Researcher: Which surface of the Armatimonadota bacterium RNA-binding protein KhpA does this antibody Fv cover?

Target: MGYGEFVEYCVKGLVANPEAVDIEVIEEGDAYVVRIKTDPEDVGKVIGKNGRLITAIRSIVSAAAEKKGEKAFVKVLTDSDE

Starting antibody: VH: QVQLQQSGGGSVKPGGSLKLSCSASGFTSRDFFMSWVRQTPEKRLEWVASMINNDVESYPDTVKGRFTISRDTVKNIVYLQMSSLRSEDTAMYYCVRKYKGPHYWGQGTTVTVSS VL: DVLLTQTPLSLPVSLGEQASISCRSSQSLLQLGPDDNLEWYLQKPGQSPKLLIYKVSNRFSGVPDRFSGSGSGTDFTLKISRVEAEDLGIYYCFQADDISLTFGGGTKLEIK

Predicted complex (target, then binder):
Amino acid sequence: MGYGEFVEYCVKGLVANPEAVDIEVIEEGDAYVVRIKTDPEDVGKVIGKNGRLITAIRSIVSAAAEKKGEKAFVKVLTDSDE
Amino acid sequence: QVQLQQSGGGSVKPGGSLKLSCSASGFTSRDFFMSWVRQTPEKRLEWVASMINNDVESYPDTVKGRFTISRDTVKNIVYLQMSSLRSEDTAMYYCVRKYKGPHYWGQGTTVTVSS
Amino acid sequence: DVLLTQTPLSLPVSLGEQASISCRSSQSLLQLGPDDNLEWYLQKPGQSPKLLIYKVSNRFSGVPDRFSGSGSGTDFTLKISRVEAEDLGIYYCFQADDISLTFGGGTKLEIK
């Protein structure tokens, strides 16, 4: 299971509108960046209270990447960012 | 252009309550990120509350249970309800909103908690 | 939780000299992505903090090019290549994660 598939599975389970979830894995330098796009109304559901949900997702992705000798980051895309 | 306009500060005795307001204009993003930050008399800047959209809230342990962030989406106003106030809550309070990359700040309102 | 430590706490300079302010985080900011979420602010007396630099090195609109930001991971620097009187005040570094905000303790830039 790749980073994108794992993150997609988690995020679709957290949001109200799973059909709007779009996960993109891009390469930047020597790292992978997993970009999470959701319905804007669902952004808080992915982040979770005190950031606990997104932090958990990031921790697992980072550990899986380290086992493979890779670097991987997770970013939640928001309208406020762009 | 975007603007955050604050109101609602003042002086209270320890144990009192205040409600701060932050009126937003010019923001067009479909999600909503808002925070409250305070600056102590010693000039330290401290985060005190955040919300994302209508439901998700976060607070540092220093104010958890005493401060509540909330929103009136019709009036486009964000509030900070402060209860059980202590002298260490004396500060200039700012609302801060992330928008298209950077954060924008309100003008600040003073809260003084003293006997 | 991320802690930001600024040095020096006070930085006396002569006008026209270069100034350099350091910000160190207790944890690598790379965990939030390859474009670290670190900002620099200037607060002049009687004013609110004003944004200078965002995402480590991007100057905000209207900020003179004598201001530059650099760094990655845990170590970040703000440089002012030629200090002017309007640059005096307190400088703060700032980091945002997905929901919380963290500030450095501030560096007061003042005339010798």
């Amino acid at each position: 299971m790749g980073y994108g598939e794992f993150v997609e599975y988690c995020v679709k389970g957290l949001v109200a509108n799973p059909e709007a979830v779009d996960i993109e894995v891009i390469e930047e330098g020597d790292a992978y960046v997993v970009r999470i796009k959701t319905d804007p109304e669902d952004v808080g559901k992915v982040i979770g209270k005190n950031g606990r949900l997104i932090t958990a997702i990031r921790s697992i992705v980072s550990a899986a990447a380290e086992k493979k000798g890779e670097k991987a980051f997770v970013k939640v895309l928001t309208d406020s960012d762009e | 252009q975007v603007q955050l306009q604050q109101s609602g500060g003042g002086s209270v005795k320890p144990g009192g309550s205040l409600k701060l307001s932050c009126s937003a204009s010019g923001f067009t993003s479909r999600d909503f990120f808002m925070s409250w930050v305070r600056q102590t008399p010693e000039k330290r800047l401290e985060w005190v509350a955040s919300m994302i959209n209508n439901d998700v809230e976060s607070y540092p342990d220093t104010v958890k249970g005493r401060f509540t962030i909330s929103r009136d989406t019709v009036k486009n106003i964000v509030y900070l309800q402060m209860s059980s106030l202590r002298s260490e809550d004396t500060a200039m309070y700012y609302c801060v909103r992330k928008y298209k990359g950077p954060h924008y700040w309100g003008q600040g309102t003073t809260v003084t908690v003293s006997s | 939780d991320v802690l930001l430590t600024q040095t020096p706490l006070s930085l006396p300079v002569s006008l026209g000299e270069q100034a350099s302010i350091s910000c160190r985080s207790s944890q690598s900011l790379l965990q939030l992505g390859p474009d670290d979420n670190l900002e620099w602010y200037l607060q002049k007396p009687g004013q609110s903090p004003k944004l200078l630099i965002y995402k480590v090195s991007n100057r905000f609109s209207g900020v003179p090019d004598r201001f530059s930001g650099s760094g990655s991971g845990t170590d970040f620097t703000l440089k002012i290549s030629r200090v002017e009187a309007e640059d005096l005040g307190i400088y703060y570094c700032f980091q945002a994660d997905d929901i919380s905000l963290t500030f450095g303790g501030g560096t007061k830039l003042e005339i010798k």

Modeller: It covers the helices and loop from Pro40 to Arg58, the strand around Phe73, and the acidic tail around Asp79. Numbering is sequential along each chain; antibody residues are marked heavy-chain or light-chain, and the rest are the target's. All structures and outcomes here are computed predictions, not measurements.

Researcher: Are light-chain Ala96→Gly and Ser100→Leu harmful or helpful to the complex?

Modeller: Neither; the prediction is roughly neutral, so the parent sequence stays. Neither position starts with a steady contact, and the new leucine only grazes Asn50.

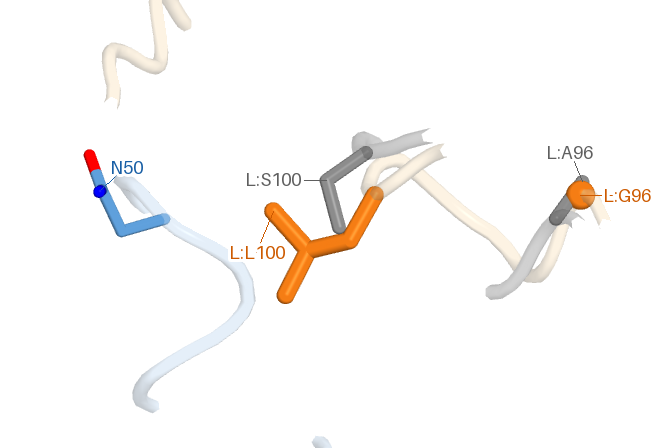
Light-chain Ala96→Gly and Ser100→Leu with target Asn50, showing old side chains in gray, new in orange and target residues in blue. The close-ups each come from a single predicted structure, whose polar contacts are dashed; the text goes by what most predictions agree on, which may be fewer bonds.

Researcher: Suppose someone swaps in heavy-chain Asn54→Gly and Tyr59→Asn. Is that an upgrade?

Modeller: Yes, a predicted upgrade, and this becomes the parent sequence. Where tyrosine only brushes Asn50, the new asparagine's backbone hydrogen-bonds to it, as does that of heavy-chain Glu57. Glycine makes no steady contact but may help the loop settle; neither substitution can be credited alone.

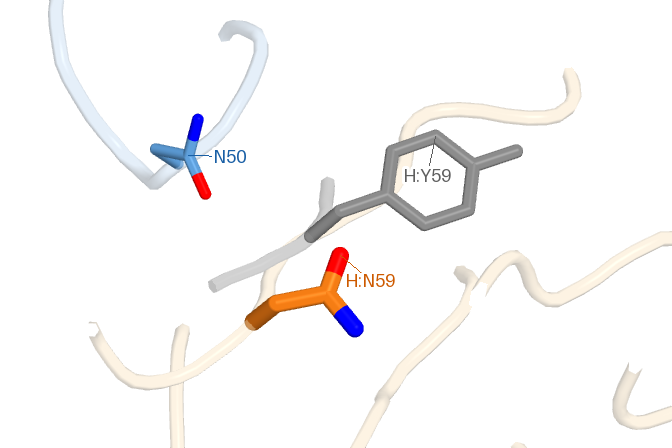
Heavy-chain Tyr59→Asn with target Asn50.

Researcher: If the binder carries heavy-chain Asp31→Ser and light-chain Ala96→Gly, does binding get stronger?

Modeller: No, it is predicted to weaken. Despite the nearby negative charge of Asp79, aspartate rests against Thr78 and hydrogen-bonds to the Asp79 and Ser80 backbone. Serine hardly reaches the tail here, which may explain the loss; glycine adds no contact.

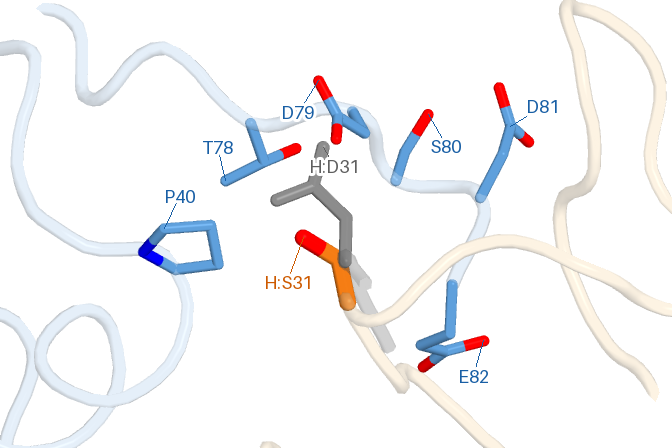
Heavy-chain Asp31→Ser with target Thr78, Asp79 and Ser80.

Researcher: How do light-chain Gly33→Tyr and Asp98→Glu change engagement?

Modeller: They weaken modelled engagement. Tyrosine adds a hydrogen bond to Asp81, and glutamate keeps the Arg58 salt bridge while bonding to the Val76 backbone. Light-chain packing against Glu28 and Ile54 disappears, but the contacts don't clearly explain the decline.

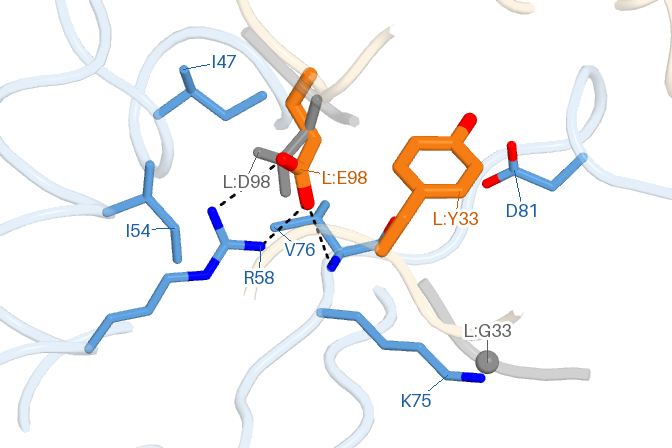
Light-chain Gly33→Tyr and Asp98→Glu with target Arg58, Val76 and Asp81.

Researcher: Would one anticipate poorer binding with heavy-chain Ser58→Asn and Asn59→Thr plus light-chain Asp35→Glu?

Modeller: Yes, weaker binding is anticipated. Asparagine extends serine's hydrogen bonding from Asn50 to Gly51, threonine keeps the backbone bond to Asn50, and glutamate remains peripheral. These contacts offer no obvious cause.

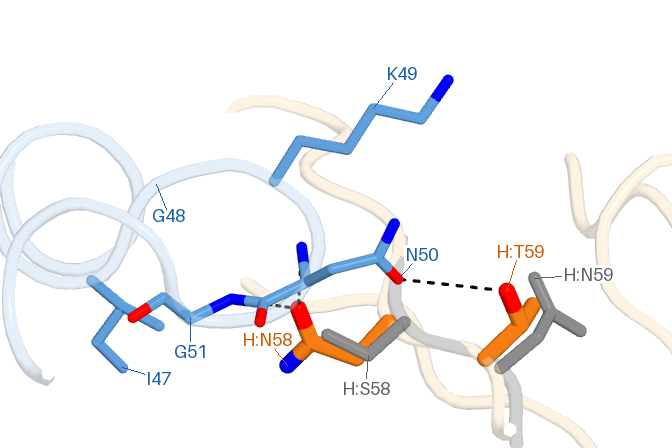
Heavy-chain Ser58→Asn and Asn59→Thr with target Asn50 and Gly51.

Researcher: Is the target bound less tightly after heavy-chain Asp31→Ser and light-chain Ser100→Pro?

Modeller: Yes, less tightly in the prediction. Of aspartate's tail contacts, serine retains only the bond to the Ser80 backbone. Proline makes no steady contact, but its neighbours lose packing against Ile47, Gly51 and Ile54, perhaps because its rigid ring reshapes the loop.

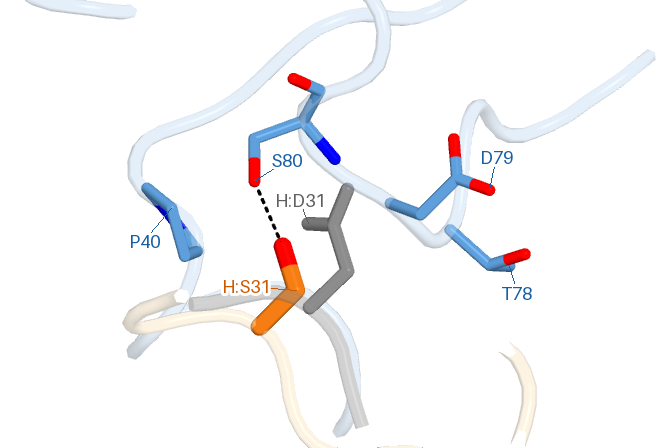
Heavy-chain Asp31→Ser with target Thr78, Asp79 and Ser80.

Researcher: Do heavy-chain Ser58→Tyr and light-chain Gly33→Gln help or harm?

Modeller: They are predicted to harm binding greatly. Tyrosine trades serine's hydrogen bond to the Asn50 backbone for packing against Ile47 and Asn50, where a ring may be too bulky. Glutamine only skims Arg58 and Lys75, while light-chain Asp35 approaches Glu28, a possible repulsion.

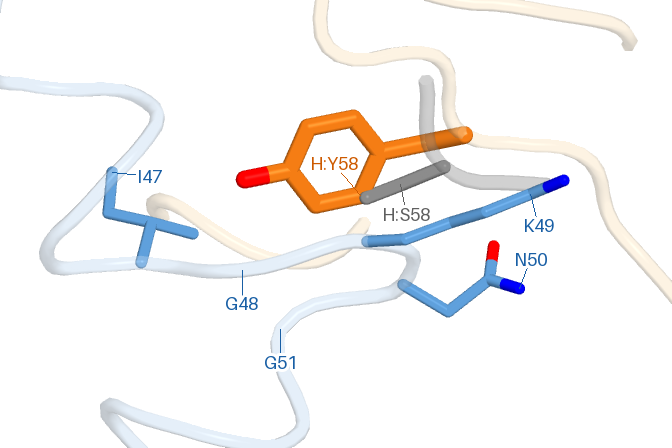
Heavy-chain Ser58→Tyr with target Ile47 and Asn50.

Researcher: Suppose heavy-chain Val56→Leu and Gly101→Phe go in. Is that an upgrade?

Modeller: No, a computed downgrade. Valine lies against Gly44 and Gly48; leucine also reaches Ile47 and Lys49. Phenylalanine loses glycine's faint touch on Asp79. The pose shifts and hydrogen bonds to the Asn50 backbone break, suggesting the added bulk fits poorly.

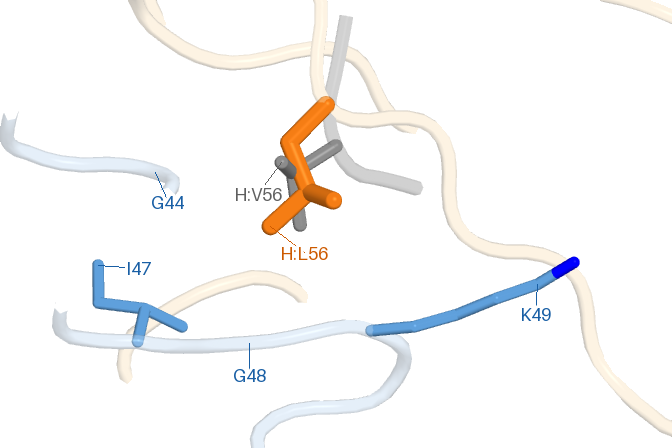
Heavy-chain Val56→Leu with target Gly44, Ile47, Gly48 and Lys49.

Researcher: With heavy-chain Val56→Thr plus light-chain Gln31→Asp and Leu32→Glu, does binding strengthen?

Modeller: No, it is expected to weaken. Threonine keeps valine's packing and hydrogen-bonds to Gly44. Aspartate loosens glutamine's contact with Phe73, and glutamate exchanges a backbone bond to Lys75 for an Arg58 salt bridge. The new polar contacts may not repay the cost of shedding water.

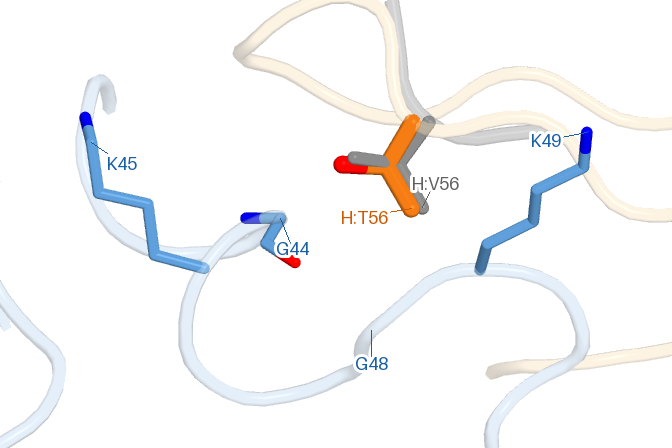
Heavy-chain Val56→Thr with target Gly44 and Gly48.

Researcher: What do heavy-chain Val56→Leu and light-chain Asp36→Pro do to engagement?

Modeller: They sharply weaken predicted engagement. Proline removes aspartate's salt bridge to Lys75. Leucine again reaches Lys49, and heavy-chain Glu57 again loses its bond to Asn50, so both substitutions may contribute.

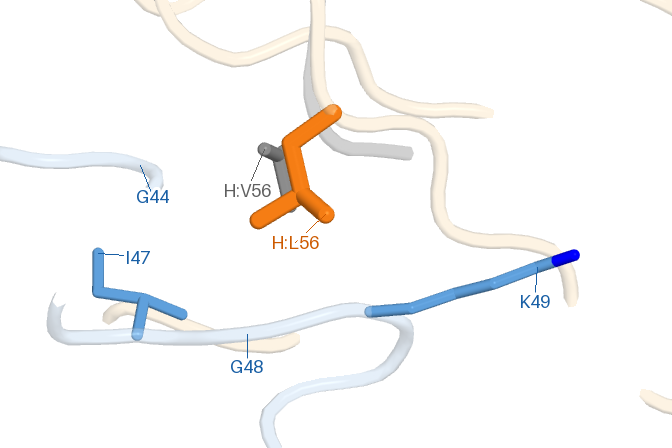
Heavy-chain Val56→Leu with target Gly44, Gly48 and Lys49.

Researcher: Would one expect heavy-chain Asp31→Ser, Asp55→Gly and Ser58→Ala to bind less well than the parent sequence?

Modeller: No, better binding is expected, and all three carry forward. This time the new serine hydrogen-bonds to both Asp79 and Ser80, without aspartate's like charge. Alanine packs against Asn50 in place of a hydrogen bond, and glycine has no steady contact. Since the same serine appears in two poorer designs, its value seems to depend on the accompanying substitutions.

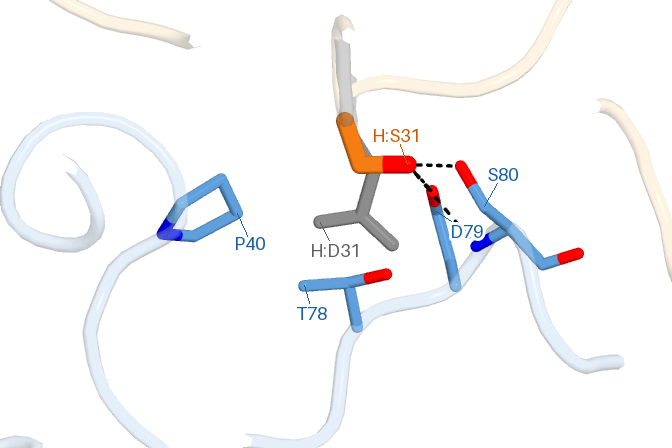
Heavy-chain Asp31→Ser with target Thr78, Asp79 and Ser80.

Researcher: Is the target held less tightly after heavy-chain Ile52→Asp with light-chain Ser28→Trp and Asn37→Thr?

Modeller: Yes, far less tightly by prediction, and no reliable pose emerges. Of the replaced residues, only isoleucine has steady contacts, against Gly44 and Ile47. Putting a charge on that nonpolar patch is a plausible cause.

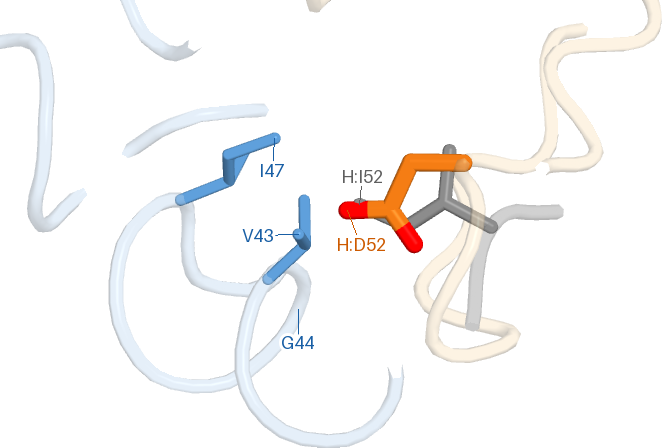
Heavy-chain Ile52→Asp with target Val43, Gly44 and Ile47.

Researcher: Are light-chain Pro34→Gly and Ser100→Leu harmful or helpful?

Modeller: Helpful, as modelled, and both join the parent sequence. Proline skims Lys75, Val76 and Asp81; glycine lies more toward Phe73 and Arg58, and the backbone of light-chain Gly33 gains a hydrogen bond to Arg58. Leucine just grazes Asn50, as in the earlier neutral design. Loop flexibility may explain the gain, though no design isolates it.

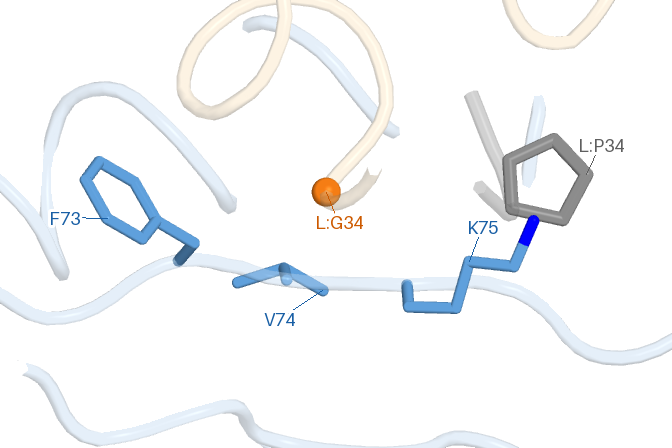
Light-chain Pro34→Gly with target Phe73, Val74 and Lys75, the old binder laid onto the new pose.

Researcher: Suppose someone introduces heavy-chain Ser29→Ala and Ile52→Val. An upgrade?

Modeller: No, a large predicted downgrade, with no trustworthy pose. Alanine lacks a hydroxyl where serine hydrogen-bonds to Asp79, and valine shortens the side chain covering Gly44 and Ile47. Either loss could matter.

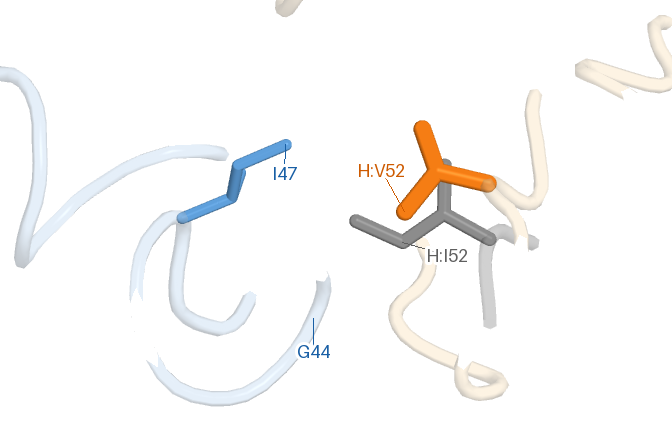
Heavy-chain Ile52→Val with target Gly44 and Ile47.

Researcher: If the binder carries heavy-chain Arg30→Tyr and light-chain Leu100→Pro, does binding get stronger?

Modeller: No, computed binding weakens greatly, and the antibody's placement becomes uncertain. Arginine lies against Pro40 and forms a salt bridge with Asp39 that tyrosine cannot replace. Proline displaces only a faint Asn50 contact but may strain its loop.

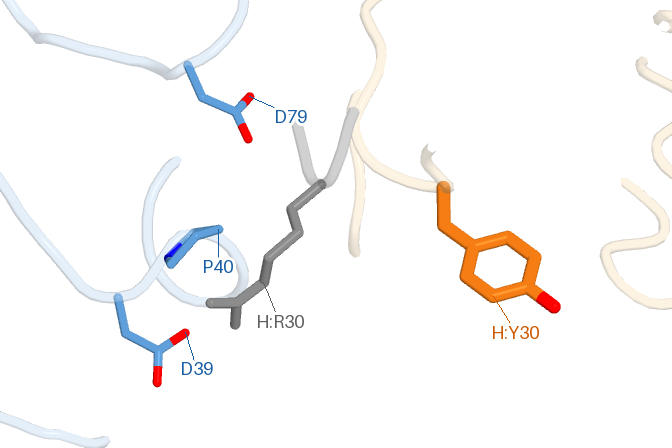
Heavy-chain Arg30→Tyr laid onto the earlier design's pose, with target Asp39, Pro40 and Asp79.

Researcher: Which design comes out best?

Modeller: The one combining heavy-chain Asp31→Ser, Asn54→Gly, Asp55→Gly, Ser58→Ala and Tyr59→Asn with light-chain Pro34→Gly and Ser100→Leu. It is predicted to bind far better than the start, with a confidently modelled interface.

Its sequence: VH: QVQLQQSGGGSVKPGGSLKLSCSASGFTSRSFFMSWVRQTPEKRLEWVASMINGGVEANPDTVKGRFTISRDTVKNIVYLQMSSLRSEDTAMYYCVRKYKGPHYWGQGTTVTVSS VL: DVLLTQTPLSLPVSLGEQASISCRSSQSLLQLGGDDNLEWYLQKPGQSPKLLIYKVSNRFSGVPDRFSGSGSGTDFTLKISRVEAEDLGIYYCFQADDILLTFGGGTKLEIK

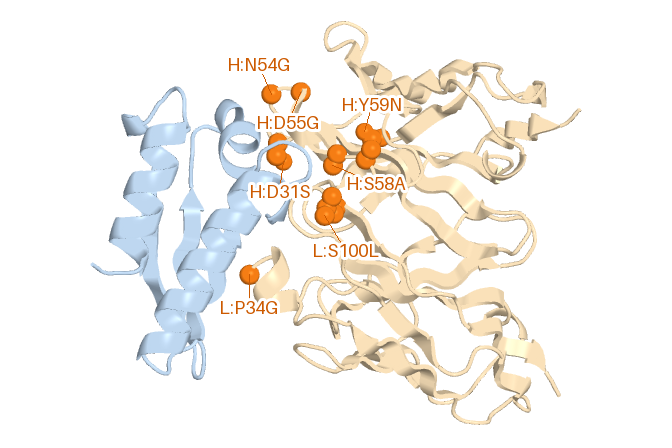
The final complex, with the target pale blue, the binder pale orange and side chains that differ from the start as orange spheres.

Researcher: What does this target want from a binder?

Modeller: The predictions favor nonpolar side chains of the existing size over Gly44, Ile47 and Gly48, namely heavy-chain Ile52 and Val56. They favor complementary charges: heavy-chain Arg30 and Lys98 facing target Asp39 and Asp81, and light-chain Asp35 and Asp98 facing target Lys75 and Arg58. In the final combination, heavy-chain Ser29 and Ser31 offer small hydroxyl side chains to the acidic tail, while light-chain Leu30 and Gln31 cover target Phe73.

They also favor glycine-containing loops whose backbones hydrogen-bond to Asn50 and Arg58, with a small residue at heavy-chain 58. Although the substitutions come in groups, the predictions argue against charge or shortening at heavy-chain 52, bulk at heavy-chain 56 or 58, losing heavy-chain Arg30, and proline at light-chain 36 or 100.